Designing a nanobody against a DtxR-family repressor

The target is an iron (metal) dependent repressor of the DtxR family, from Eubacteriales: MHSNESAEDYLEAILVLGTKLPVVRSVDVSNELGYKKSSVSIAMKNLREKKYITMTDAGYIYLTEEGKKIAESVYERHQFFTNILQELGVSKEIASKDACRIEHVISQESFEAIKNHFKK

The starting binder is a 122-residue nanobody: QVQLVESGGGVVQAGGSLRLSCAASGSTISDAVMAWYRQAPGNVRRLVAAIGVGVGDTNYEDSVRGRFTISRDNAENTVSLQMNSLKPEDTAIYYCNVRYYSPKYGSVKESWGQGTQVTVSS

This is the structural model for those sequences.
Amino acid sequence: MHSNESAEDYLEAILVLGTKLPVVRSVDVSNELGYKKSSVSIAMKNLREKKYITMTDAGYIYLTEEGKKIAESVYERHQFFTNILQELGVSKEIASKDACRIEHVISQESFEAIKNHFKK
Amino acid sequence: QVQLVESGGGVVQAGGSLRLSCAASGSTISDAVMAWYRQAPGNVRRLVAAIGVGVGDTNYEDSVRGRFTISRDNAENTVSLQMNSLKPEDTAIYYCNVRYYSPKYGSVKESWGQGTQVTVSS
């Protein structure tokens, strides 16, 4: 794990997979993100050490409250930017891809300002 | 927001059966992951069974696999847990849980029921 962006990607993936699958495992995260199993294994260990996730003996991944807060924040940004880009005429595929890039680099101050502008 | 109400708990002798039901209101559950958790005294709440969206993939705690069956009825907006061959160690408060995406809030939501007591006597 090299950056906070990587941790955010993993936490967001776990959150989203949890709305679809009965349980989330490392293989599900690997498939979702397209990352190598070894990289995902290291990332899960790091997230457990940071107390953002727990894992059962069977390998089931759960977000802690701290991990959920981070995952929800990143997910909110993704959905917001995907939606407004689509409203502006960007295709769903490009809007989602660009939202993914934006959601990790934008400051909270800038995100709140943009969100408040469109809320009005 | 989805509200959940469990029913069907009670006292049963070992080897017996019970069927728990969880009625959801406020939204349909067809696009939600539904689960049953249980909490024995002095223990943390643990997953018993879960059912995913769409195809309806299921998952069970090892100790209940083959004895318990989770199912959903999207027309009745309910999820059920059929519990067969009950053992004293199944004694716990059982909670219904839902996880879903809320387009209104742009977020993932989770709701819990109030819990229903299951007591298995020998």

The site on the target combines helices and loops. One helix contributes Leu15, Gly18, Thr19 and Lys20, then runs into a loop carrying Leu21, Pro22, Val23 and Arg25. Tyr60 and Tyr62 sit in strands, while Lys68, Glu72, Tyr75 and Glu76 add a second helical surface.

Every structure and outcome here comes from prediction, and none from an assay. Residues are numbered straight along each chain, without an antibody numbering scheme. Each round mutates the parent, meaning the best design so far. The first parent is the starting nanobody, which has no reliable placement on the target.

Round 1. Asp57Ile/Arg99Asn/Val108Ile changes one position in the binder's CDR2 and two in CDR3, none with known contacts. The variant's predicted binding underperforms the parent's. It has no dependable pose either, so there is no interface to explain the drop, and the starting design stays.

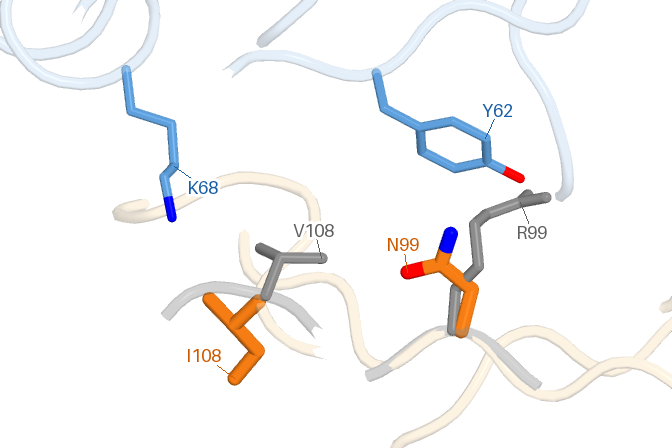
Binder mutations Val108Ile and Arg99Asn near target Tyr62 and Lys68, with the designs overlaid, old side chains gray, new ones orange and target residues blue. These views use one predicted model apiece and draw its polar contacts as dashes; some don't hold up in repeat predictions, and the text doesn't count them.

Round 2. Gly52Leu/Arg99Tyr/Tyr101Asn/Gly106Pro replaces a glycine in CDR2 and three CDR3 residues, again with no contacts to go on. All told, the variant is predicted to bind more weakly, and its placement remains uncertain. Losing two glycines restricts the shapes the loops can take, but whether that matters here is unknown. The mutations are dropped.

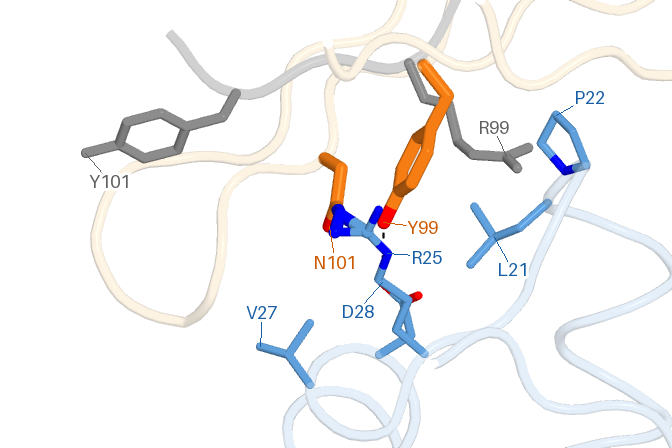
Binder Arg99Tyr and Tyr101Asn, with the designs overlaid, beside target Leu21, Pro22, Arg25, Val27 and Asp28.

Round 3. Gly52Leu/Tyr101Arg/Ser107Pro repeats the CDR2 leucine and puts a positive charge and a proline into CDR3 of the still unplaced parent. The variant shows poorer predicted binding. No trustworthy pose emerges to say why, and the parent is unchanged.

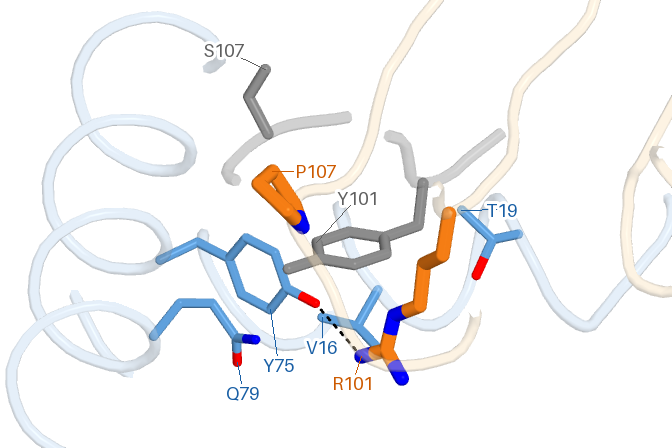
Binder Tyr101Arg and Ser107Pro with target Val16, Thr19, Tyr75 and Gln79.

Round 4. Val33Thr/Thr58Met/Tyr101Asn/Ser107Leu reaches into all three CDRs, at positions whose partners are unknown. One would expect this variant to bind more weakly than the parent, and it is set aside. It also lacks a settled pose. Rounds 2 to 4 all remove binder Tyr101, which is suggestive, though other mutations always come along.

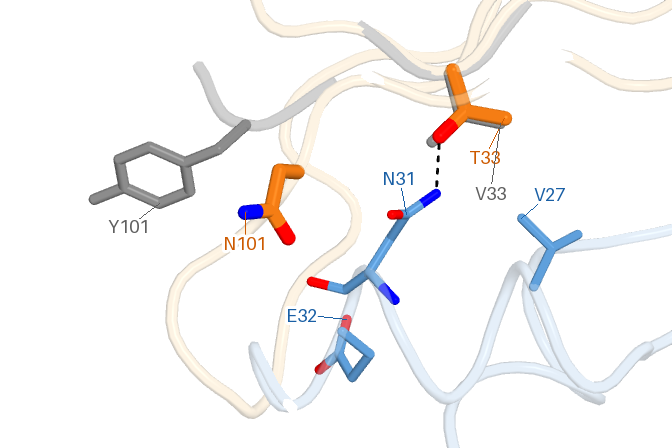
Binder Val33Thr and Tyr101Asn, with the designs overlaid, near target Val27, Asn31 and Glu32.

Round 5. Thr28Ser/Asp57Leu/Gly106Ala makes one change in each CDR of the starting design, where none of the old residues has a defined contact. The variant probably binds better, going by the prediction, and becomes the parent. A pose now appears. Binder Leu57 brushes target Lys20 and Pro22, binder Ala106 grazes target Tyr75, and binder Ser28 makes no lasting contact.

Leucine plausibly suits a proline's nonpolar ring better than aspartate does, and alanine may steady CDR3. Neither is tested alone, however, and the similarly nonpolar Ile57 did not rescue round 1, where Arg99 was also replaced.

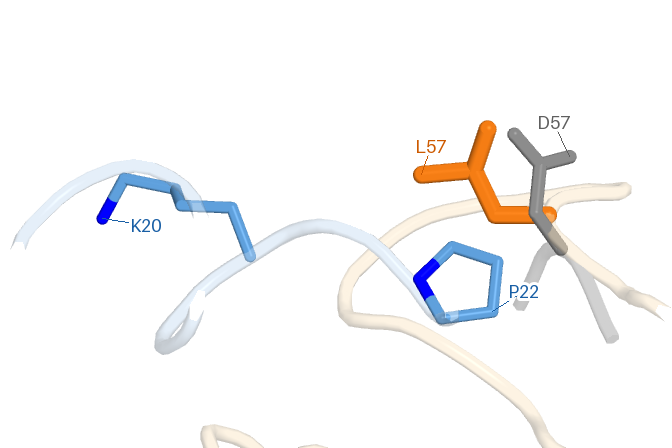
Binder Asp57Leu beside target Lys20 and Pro22.

Round 6. Asn59Leu/Tyr101Val alters two interface residues. Binder Asn59, in CDR2, rests against target Pro22 and Val23 and hydrogen-bonds to target Tyr60, while binder Tyr101, in CDR3, lies against target Tyr75. Introduce the pair and what you get is a steep decline in predicted binding. The pose is no longer reliable, and the parent stays. Leucine's side chain cannot hydrogen-bond, and valine lacks tyrosine's reach and flat ring, so either loss could be responsible.

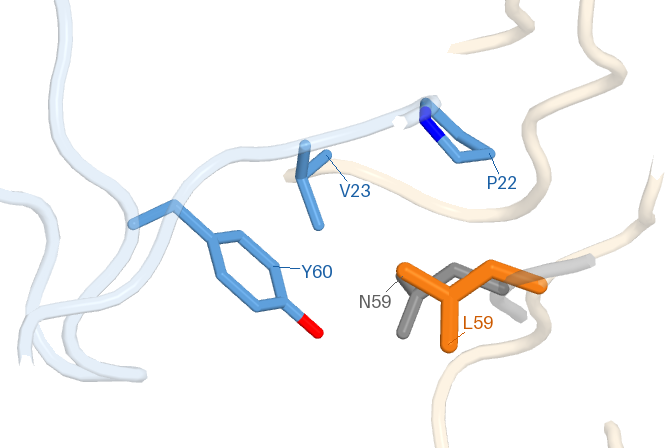
Binder Asn59Leu with target Pro22, Val23 and Tyr60.

Round 7. Val33Asp/Asn59Asp/Arg99Leu changes the binder's Asn59 again, along with two more contact residues. Binder Val33, in CDR1, nestles against target Thr19, Lys20 and Leu21, and binder Arg99 hydrogen-bonds to the backbone of target Gly18, Leu21 and Pro22. The variant's modelled binding falls far short of the parent's, and it is discarded.

With no credible pose left, the reasons are inferred from the parent. Arginine can donate several hydrogen bonds to the backbone carbonyls exposed where a helix ends, and leucine's side chain offers none. The two aspartates also bring charge to closely fitted positions, where shedding water is costly.

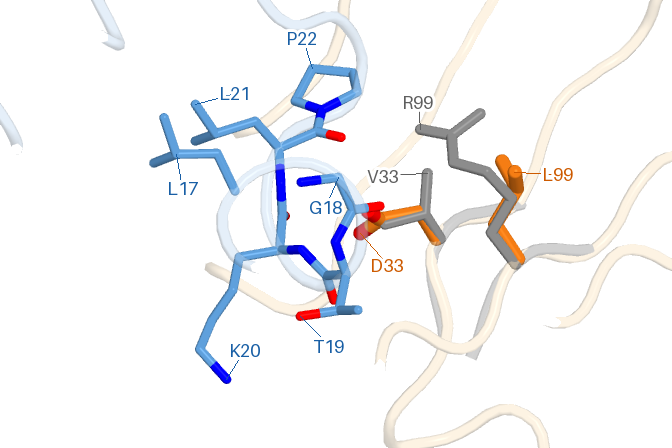
Binder Val33Asp and Arg99Leu, with the designs overlaid, against the target stretch from Leu17 to Pro22.

Round 8. Val33Phe/Thr58Val/Tyr101Ile puts nonpolar residues at three binder positions. In the parent, Val33 meets target Thr19 to Leu21, Thr58 just reaches target Pro22, and Tyr101 leans on target Tyr75. All told, the variant is expected to bind far more weakly. It loses its defined placement and is not kept. Being hydrophobic seems insufficient: phenylalanine may be too large for valine's space, and isoleucine may be a poor substitute for an aromatic ring.

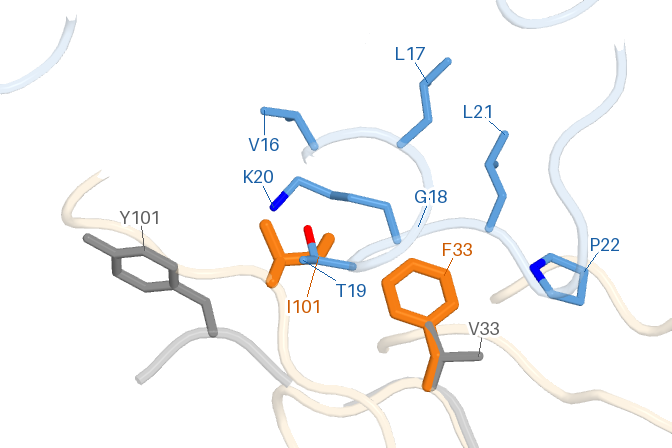
Binder Val33Phe and Tyr101Ile, with the designs overlaid, against the target stretch from Val16 to Pro22.

Round 9. Tyr100Arg/Ser102Asp changes the CDR3 residues on either side of binder Tyr101, neither of which holds a contact with the target. The variant shows better predicted binding and takes over as parent. The new side chains make no stable contacts either, but the loop's fit shifts. Binder Ala106 now sits against target Glu76, and binder Val108 gains a backbone hydrogen bond to target Glu72 while giving up its contact with target Thr19. The benefit is probably indirect, through the shape of CDR3.

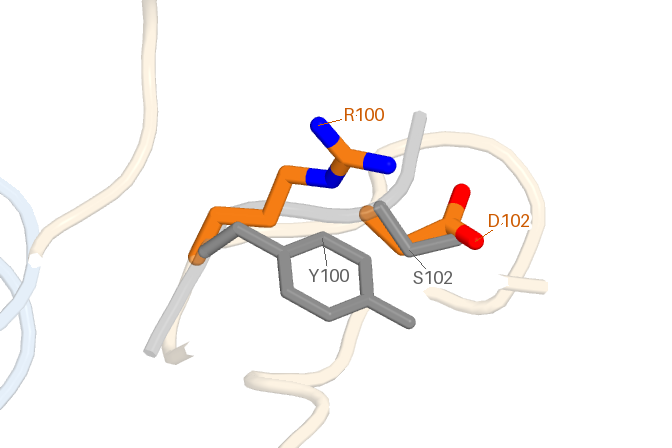
Binder Tyr100Arg and Ser102Asp, with no target residue close enough to draw.

Round 10. Val33Asp/Val53Ser/Leu57Lys/Ser107Met swaps three nonpolar binder residues for polar ones and lengthens a CDR3 side chain. Val33 contacts target Thr19 to Leu21, Val53 lies against target Lys20 and shares a backbone-to-backbone hydrogen bond with it, Leu57 covers target Pro22, and Ser107 skims target Glu72. One would expect the variant to bind much more weakly than the parent. Its pose becomes uncertain, and the parent stands. Serine could in principle keep the backbone bond, so the likelier problem is the loss of nonpolar packing around the target's loop.

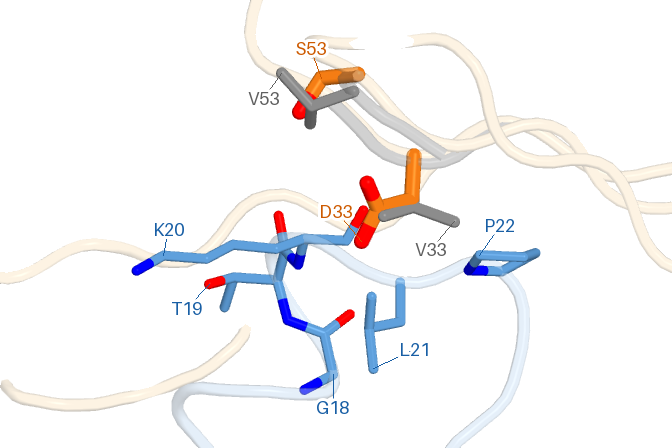
Binder Val33Asp and Val53Ser, with the designs overlaid, against the target stretch from Gly18 to Pro22.

Round 11. Gly54Asp/Ser107Lys/Lys109Glu/Glu110Asp rearranges charge in the binder's CDR2 and CDR3. Of the old residues, only Ser107 reaches the target, lightly, at Glu72. The prediction is that the variant probably binds better, and all four mutations are carried forward.

Binder Lys107 now lies along target Glu72 and forms a salt bridge with it. Binder Asp110 just reaches target Lys68, while Asp54 and Glu109 have no regular partner. In the binder's framework, Tyr37 gains a hydrogen bond to target Tyr62. The salt bridge is the most appealing explanation, though no variant isolates it.

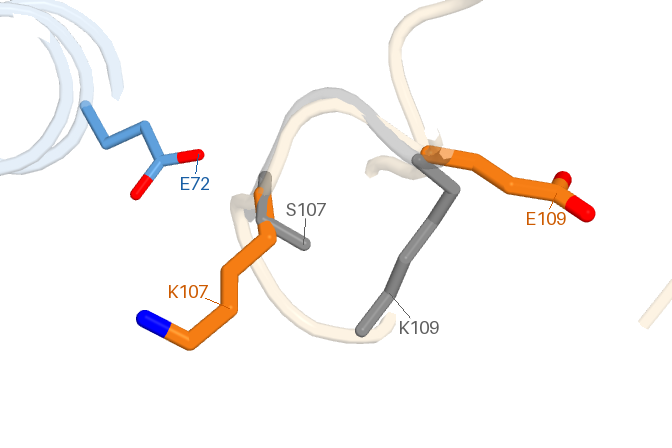
Binder Ser107Lys and Lys109Glu, with target Glu72.

Round 12. Met34Leu/Pro103Glu/Lys104Arg changes one CDR1 and two CDR3 residues, none in sustained contact with the target. Introduce them and what you get is no real shift in predicted binding. The replacements also stay out of the interface, which probably explains the tolerance. The round 11 design remains the parent.

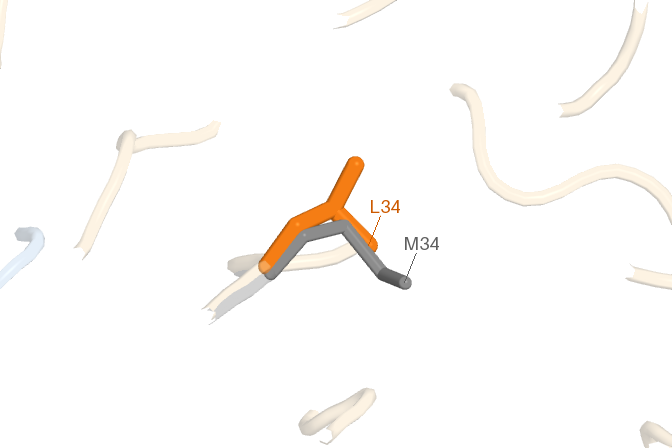
Binder Met34Leu, with no target residue close enough to draw.

Round 13. Gly56Arg/Pro103Glu adds opposite charges to the binder's CDR2 and CDR3, where neither old residue engages the target. The variant's computed binding parallels the parent's, so it is not adopted. Neither new side chain finds a partner, and charge alone appears to add little at these positions.

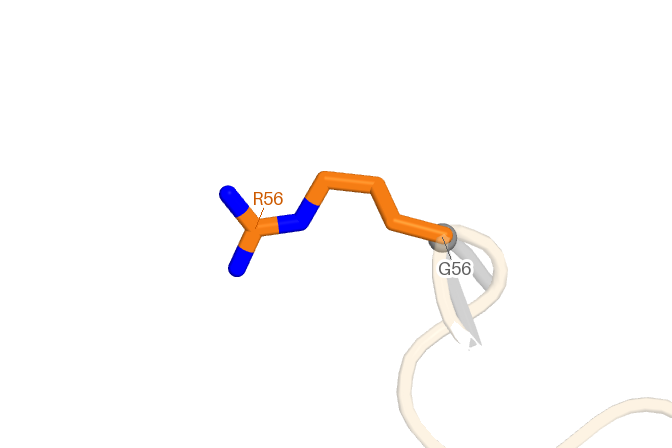
Binder Gly56Arg, with no target residue close enough to draw.

Round 14. Gly56Asp/Arg100Tyr/Lys104Arg/Ala106Gly returns binder positions 100 and 106 to their starting residues and changes two that have no contacts. In the parent, Arg100 grazes target Thr19 and Ala106 presses against target Glu76. All told, the variant is predicted to bind more weakly, and it is dropped.

Binder Tyr100 still grazes target Thr19, and Asp56 and Arg104 stay clear. Binder Gly106 loses the Glu76 contact and only brushes target Glu72, while binder Val108 returns to target Thr19. This partly undoes the shift of round 9, suggesting that alanine's methyl group, Arg100 or both help position CDR3.

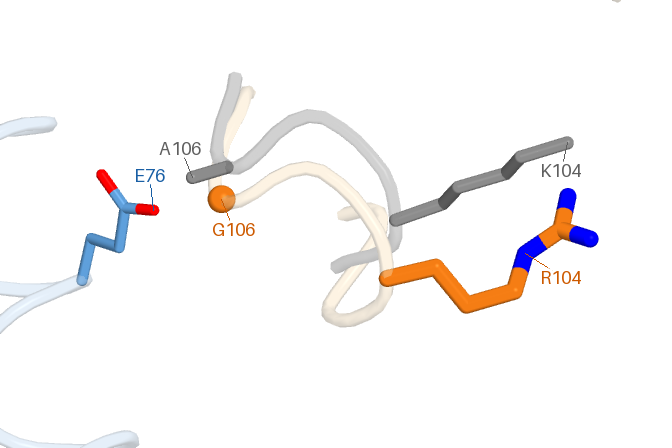
Binder Ala106Gly and Lys104Arg, with target Glu76.

Round 15. Asp31Leu/Val33Asn/Arg99His changes three binder residues facing the end of the target's helix. Asp31 has a glancing contact with target Thr19, Val33 fits against target Thr19 to Leu21, and Arg99 rests on target Gly18 and hydrogen-bonds to the backbone there and at Leu21. The variant shows far poorer predicted binding, loses its reliable pose and is not kept. Asparagine makes position 33 polar even without a charge, and histidine may be too short to reproduce arginine's bonds.

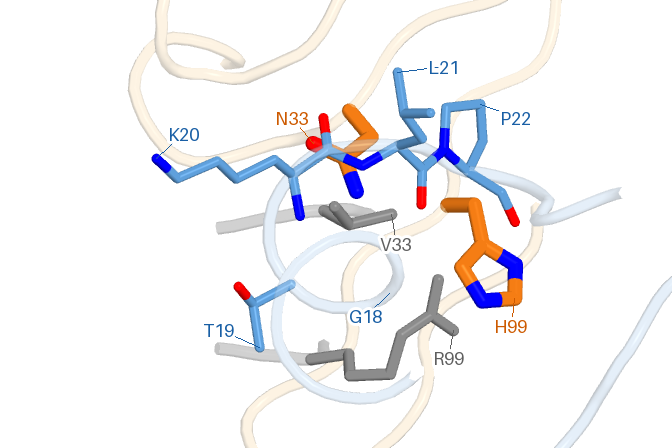
Binder Val33Asn and Arg99His, with the designs overlaid, against the target stretch from Gly18 to Pro22.

The best design overall is the round 11 variant: QVQLVESGGGVVQAGGSLRLSCAASGSSISDAVMAWYRQAPGNVRRLVAAIGVDVGLTNYEDSVRGRFTISRDNAENTVSLQMNSLKPEDTAIYYCNVRRYDPKYAKVEDSWGQGTQVTVSS

It carries Thr28Ser/Gly54Asp/Asp57Leu/Tyr100Arg/Ser102Asp/Gly106Ala/Ser107Lys/Lys109Glu/Glu110Asp. It is predicted to bind far better than the starting nanobody, with a confidently modelled interface.

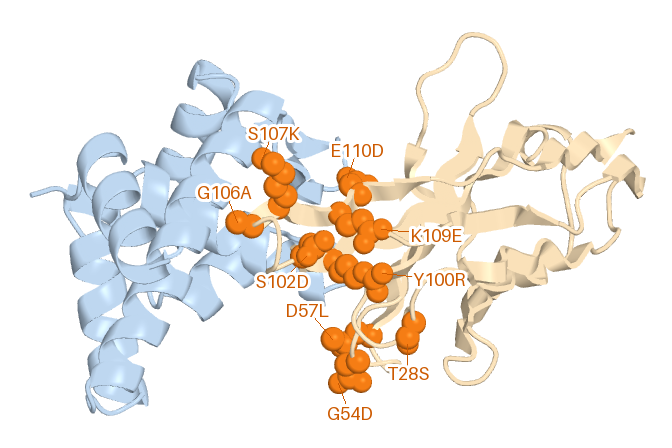
The final complex, with the target pale blue, the binder pale orange and the side chains that differ from the start as orange spheres.

So what does this target want? Mutations always came in groups, so individual preferences are inferences. Around the target's Gly18 to Val23, the predictions favor nonpolar side chains of modest size: the binder's Val33 and Val53 at the helix end, and its Ala50 and Leu57 against Pro22. They also favor two polar anchors. Binder Arg99 bonds to the target backbone, and binder Asn59 covers target Pro22 and Val23 while bonding to target Arg25 and Tyr60. The binder's framework contributes too, with Leu47 against target Tyr60 and Tyr37 bonded to target Tyr62.

In CDR3, the predictions favor an aromatic Tyr101 against target Thr19 and Tyr75, a small Ala106 against target Glu76, and a positive Lys107 paired with target Glu72. Binder Val108 adds a contact with target Leu15 and a backbone bond to target Glu72. Arg100 and Asp102 may help by shaping the loop.

The predictions disfavor polar or bulky residues at binder position 33, polar replacements at 53 and 57, and giving up Asn59, Arg99 or Tyr101. The substitutions tried at binder positions 34, 56, 103 and 104 make no contacts and bring no predicted gain.